# Side-chain changes in a minibinder against the lyase DddW

The target was the dimethylsulfoniopropionate lyase DddW from Rhodobacterales.

Target sequence: MDIARMVTTVANADHAPLEGGTDPAFGTVCWRTLFSADRTATAGMVLGVAEFGPNGTLLPHTHTPAEFYFGLSGDGIVTIDGIAHDLRSGVALFIPGDTEHGTTAGPDGLRFLYGFPTDRFSDVEYLFTA

Starting binder sequence: QEELEAFAKSKGLTKKERKEAYKLLREGKKSADALAAAPRYFFRFLNKLYRGGALPKKQLRKYNRAIFTTDPKDLYKALLDILKAIEKAQQ

All structures and outcomes described here were predicted by computation, and none was tested experimentally.

## 1. p.Leu60Gln

With p.Leu60Gln introduced, the predicted affinity of the binder fell. In the starting design, which remained the baseline, Leu60 of helix 4 lay against target Gly82. The mutant could not be placed reliably, but glycine leaves its backbone exposed, and leucine probably covered that surface better than a polar amide.

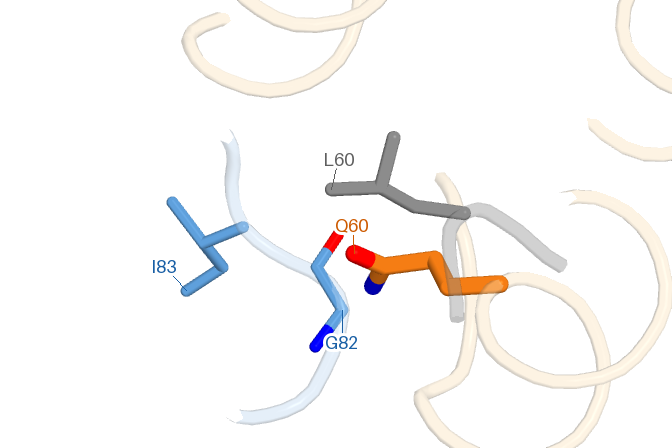
The p.Leu60Gln change, with the old side chain in gray, the new one in orange and target Gly82 and Ile83 in blue. Throughout, dashed lines are the polar contacts of just the one model drawn; the text follows the consensus of the predictions, so the two can differ.

## 2. p.Phe68Asp

When introduced into this binder, p.Phe68Asp impaired modelled binding. Phe68, on helix 4, had rested against target Leu59, Pro60, Gly102 and Thr103. No dependable complex emerged with aspartate, whose short, charged side chain was presumably a poor cover for this largely nonpolar patch.

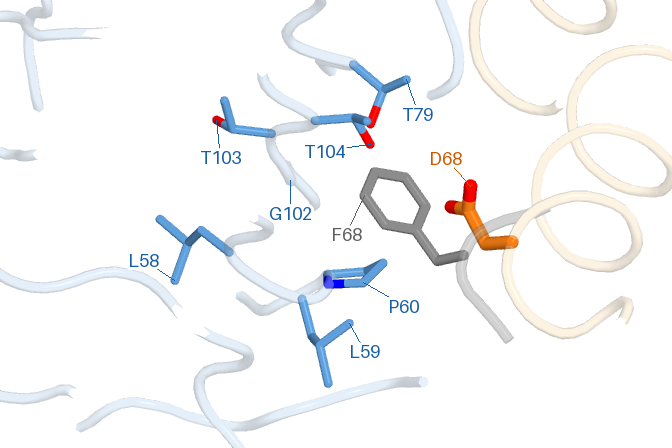
The p.Phe68Asp change near target Leu59, Pro60, Gly102 and Thr103.

## 3. p.Asn47Met

On this prediction, p.Asn47Met made binding weaker. Asn47, on helix 3, had touched target Ala84 and hydrogen-bonded to its backbone. The mutant's contacts were uncertain, but methionine lacks a comparable polar group and may have left that strand backbone without a partner.

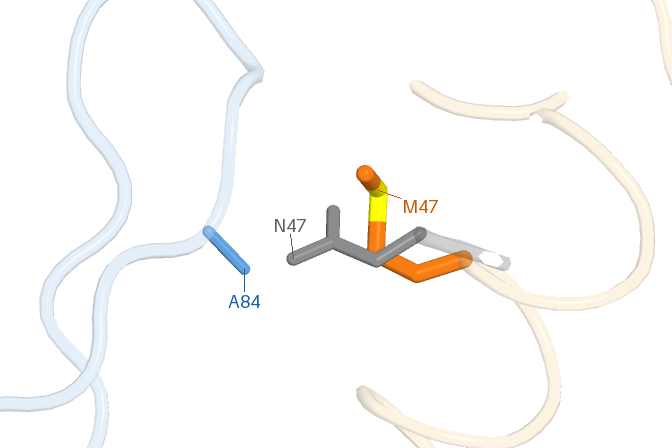
The p.Asn47Met change beside target Ala84.

## 4. p.Asn47Leu

Set against the p.Asn47Leu mutant, the baseline was predicted to be the better binder. The mutant had no trustworthy placement. Leucine approximates asparagine in size but cannot hydrogen-bond through its side chain, which suggested that polarity mattered opposite target Ala84.

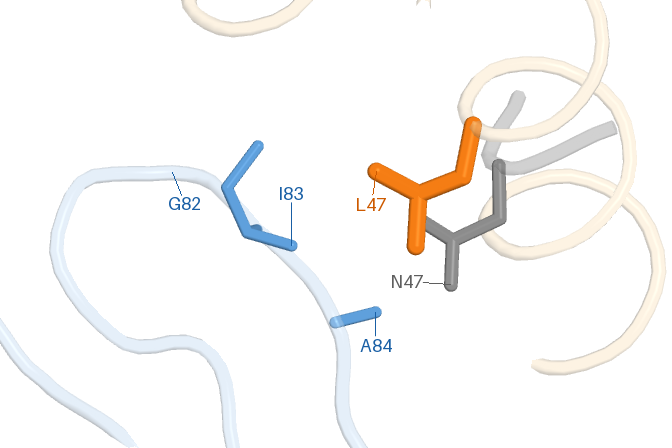
The p.Asn47Leu change near target Gly82, Ile83 and Ala84.

## 5. p.Asn64Phe

With p.Asn64Phe in place, computed affinity dropped. Asn64, on helix 4, had contacted target Thr79 and hydrogen-bonded to the backbone of target Gly82. The new arrangement was unresolved, although an aromatic ring was plausibly too bulky for so close an approach.

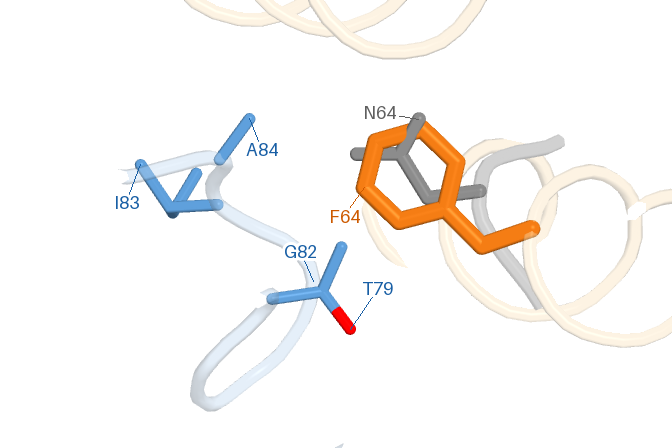
The p.Asn64Phe change beside target Thr79 and Gly82.

## 6. p.Asn64Leu

Introducing p.Asn64Leu also impaired predicted binding, and no bound geometry could be assigned with confidence. Leucine, though smaller than phenylalanine, may still have been too large or too nonpolar for the space beside target Thr79 and Gly82.

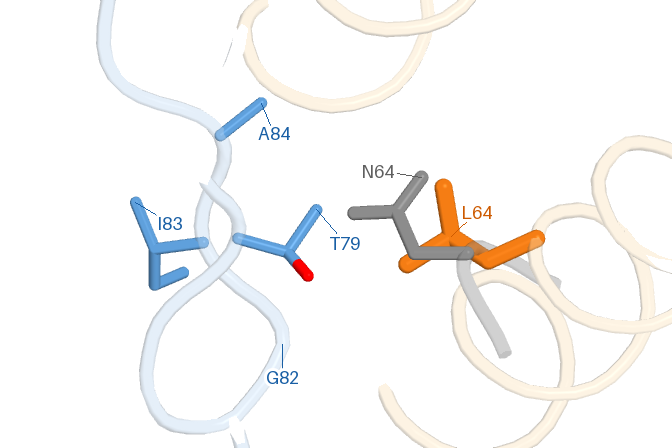
The p.Asn64Leu change near target Thr79 and Gly82.

## 7. p.Asn64Thr

According to the prediction, p.Asn64Thr made binding stronger, and this mutant became the baseline. Thr64 sat against target Thr79 and Gly82 without the former hydrogen bond. Binder Asn47 gained a hydrogen bond to the target's Gly82 backbone and a contact with its Ile83, while binder Ala36 reached target Asn55. The compact, branched threonine may have let the surrounding surfaces settle closer together.

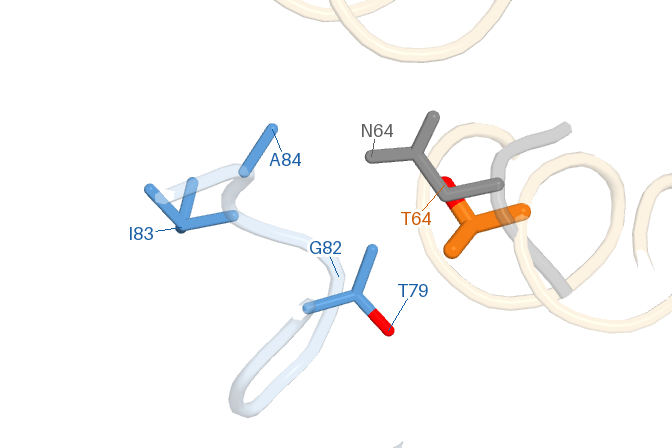
The p.Asn64Thr change with target Thr79, Gly82, Ile83 and Ala84.

## 8. p.Phe43Arg

Compared with the p.Phe43Arg mutant, the baseline was expected to bind far better. Phe43, on helix 3, had lain across the target strand residues Ile77 and Thr79. Arginine yielded no credible complex, perhaps because a flexible, charged chain could not replace a flat hydrophobic ring there.

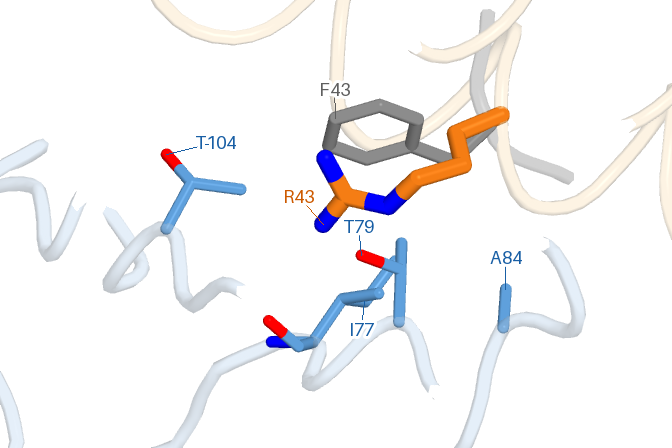
The p.Phe43Arg change near target Ile77, Thr79, Ala84 and Thr104.

## 9. p.Arg40Asn

With p.Arg40Asn introduced, predicted affinity held roughly steady, and the change was not retained. Arg40, on helix 3, had formed a salt bridge with target Asp75 and touched target Ile77 and Gly106. Asn40 kept the Ile77 contact and hydrogen-bonded to target Thr104, which may have offset the lost charge pair.

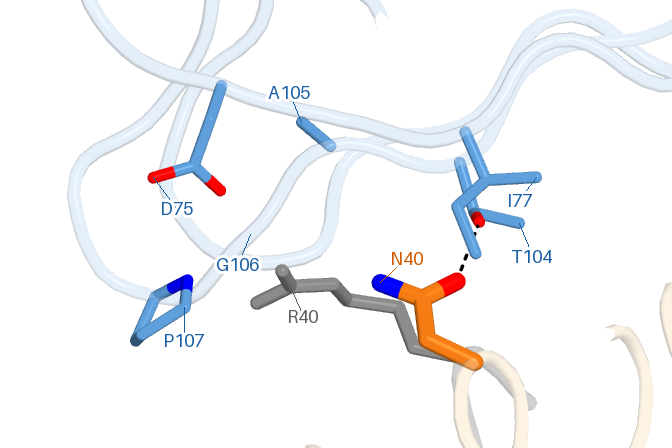
The p.Arg40Asn change with target Asp75, Ile77, Thr104 and Gly106.

## 10. p.Asn47Phe

When placed in the baseline, p.Asn47Phe severely impaired modelled binding. Asn47 had hydrogen-bonded to the target backbone at Gly82 and Ala84. The mutant's position was indeterminate, but a phenyl ring could supply neither bond and probably crowded the site.

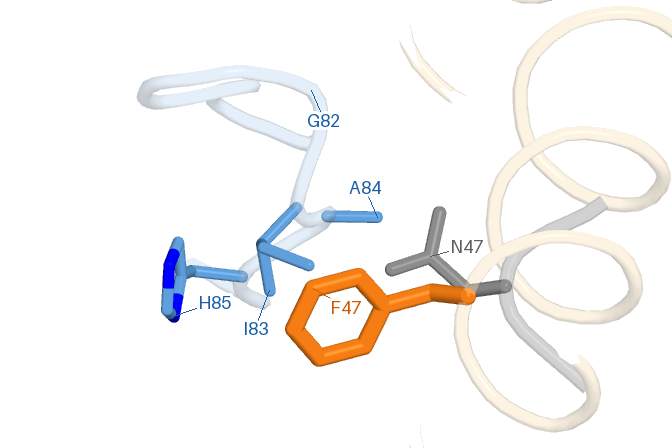
The p.Asn47Phe change near target Gly82, Ile83, Ala84 and His85.

## 11. p.Arg65Phe

On this prediction, p.Arg65Phe made binding much weaker. Arg65, on helix 4, had formed a salt bridge with target Glu100 and contacted target Pro60, Thr129 and Ala130. No reliable complex was obtained, and aromatic bulk seemed a poor substitute for a positive charge among these loops.

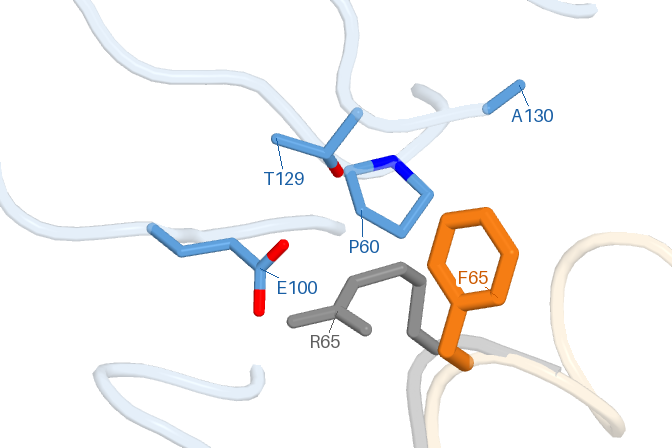
The p.Arg65Phe change with target Pro60, Glu100, Thr129 and Ala130.

## 12. p.Lys57Phe

Against the p.Lys57Phe mutant, the baseline was by far the better predicted binder. Lys57, on helix 4, had lain along target Asp81 and Ile83, forming a salt bridge with the aspartate. Phenylalanine's contacts could not be established, but it presumably deprived that carboxylate of a useful partner.

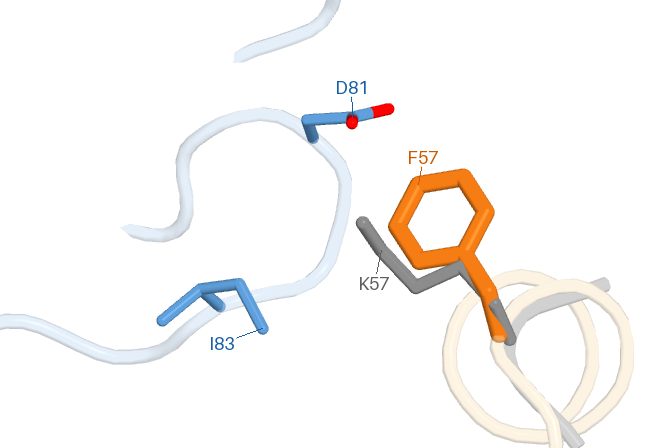
The p.Lys57Phe change beside target Asp81 and Ile83.

## 13. p.Lys57Ile

With p.Lys57Ile introduced, computed affinity fell sharply, and the binding mode was left in doubt. Isoleucine could in principle suit target Ile83, but could not pair with target Asp81. Both hydrophobic replacements thus pointed to charge as the lysine's main contribution.

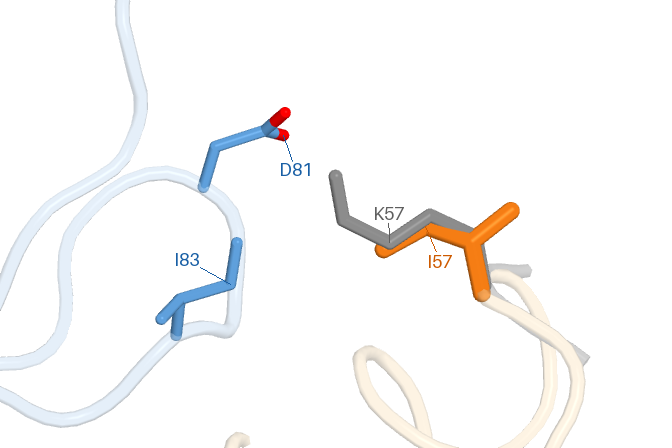
The p.Lys57Ile change near target Asp81 and Ile83.

## 14. p.Asn47Ser

When introduced into this binder, p.Asn47Ser improved predicted binding, and it joined p.Asn64Thr in the baseline. Ser47 kept the hydrogen bond to the target's Ala84 backbone but gave up the bond to its Gly82 and the packing against its Ile83 and Ala84. Binder Ala36 also parted from target Asn55. These losses did not explain the gain, although a small hydroxyl side chain may have reached the strand with less crowding.

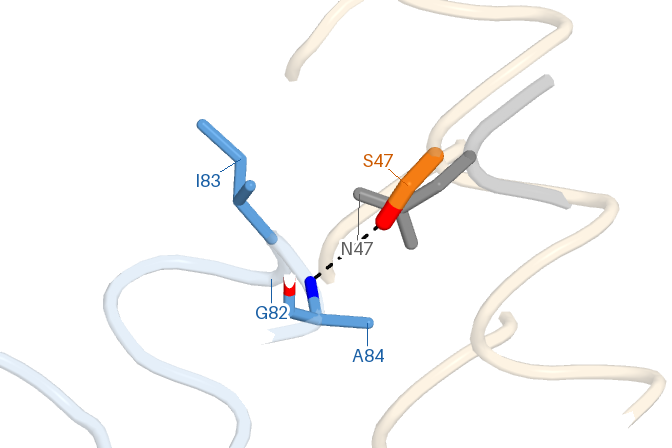
The p.Asn47Ser change with target Gly82, Ile83 and Ala84.

## 15. p.Leu60Tyr

As modelled, p.Leu60Tyr made binding far weaker. Leu60 had covered target Gly82, whereas the mutant lacked a well-defined position. Tyrosine may have been too large, and together with the glutamine result this suggested a preference for a medium-sized aliphatic residue.

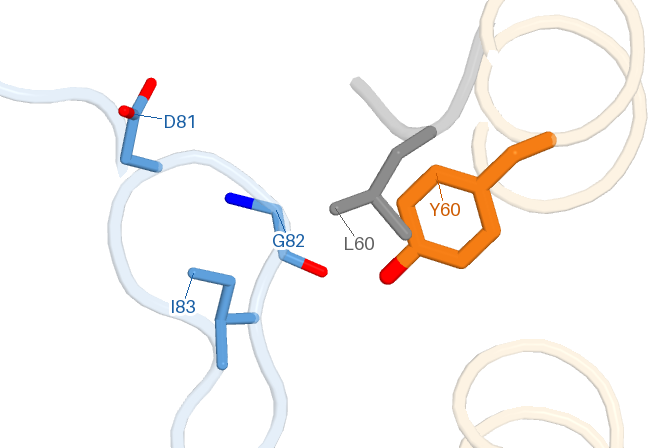
The p.Leu60Tyr change near target Asp81, Gly82 and Ile83.

## 16. p.Arg61Val

Relative to the p.Arg61Val mutant, the baseline was predicted to bind much better. Arg61, a helical turn from binder Lys57, had also formed a salt bridge with target Asp81. Valine gave no convincing complex, probably because it offered neither the charge nor the reach for that loop.

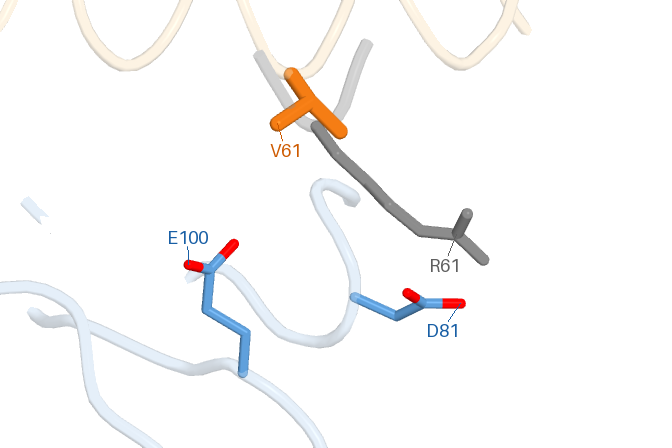
The p.Arg61Val change with target Asp81 and Glu100.

## 17. p.Tyr22Arg

With p.Tyr22Arg introduced, predicted affinity rose, and the change was added to the baseline. Neither residue at this helix 2 position made a persistent contact with the target. Binder Phe43 newly touched target Thr104, so an indirect adjustment of the helices was possible, but the contacts did not establish a cause.

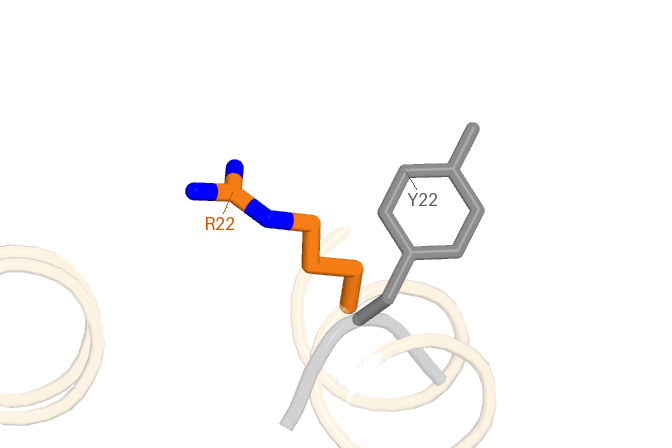
The p.Tyr22Arg change, with no target residue near enough to be drawn.

## 18. p.Arg44Leu

Introducing p.Arg44Leu greatly impaired computed binding. Arg44, on helix 3, had leaned on target Ile77 and formed a salt bridge with target Asp86; leucine preserved only the packing. Binder Phe43 lost its contact with target Thr104, while binder Thr64 gained packing and a backbone hydrogen bond at target Gly82. Those gains apparently could not make up for the losses, of which the salt bridge was probably the more costly.

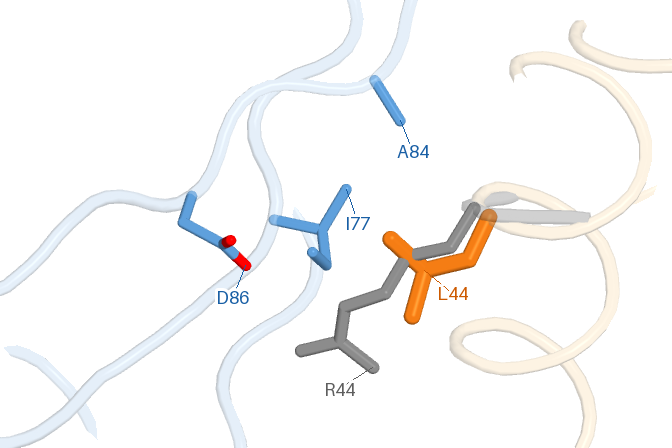
The p.Arg44Leu change near target Ile77, Ala84 and Asp86.

## The final design and the target's preferences

The best design combined p.Tyr22Arg, p.Asn47Ser and p.Asn64Thr. Its interface was modelled with confidence, and it was predicted to bind far better than the starting design.

Final binder sequence: QEELEAFAKSKGLTKKERKEARKLLREGKKSADALAAAPRYFFRFLSKLYRGGALPKKQLRKYTRAIFTTDPKDLYKALLDILKAIEKAQQ

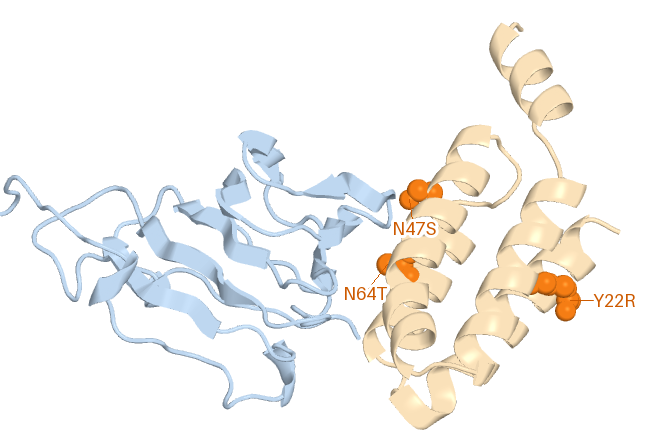
The final complex, with the target in pale blue, the binder in pale orange and side chains differing from the start as orange spheres.

Binder helices 3 and 4 carried the interface. The predictions favored long, positively charged side chains opposite the target's acidic residues: binder Arg44 against Asp86, Lys57 and Arg61 against Asp81, and Arg65 against Glu100. They also favored hydrophobic cover, with binder Phe43 on target Ile77 and Thr79, Phe68 on the target patch around Leu59 and Pro60, and Leu60 on target Gly82.

Along the target stretch from Thr79 to Ala84, small hydroxyl residues did best, with serine at binder position 47 bonding to the backbone and threonine at 64 packing closely. Binder position 40 tolerated asparagine in place of arginine, and arginine at 22 helped without a steady contact of its own.

The predictions argued against hydrophobic replacements for the salt-bridging residues at binder positions 44, 57, 61 and 65, and against larger nonpolar residues at 47 and 64. They likewise disfavored glutamine or tyrosine at 60, and the charged replacements tried for the aromatic rings at 43 and 68.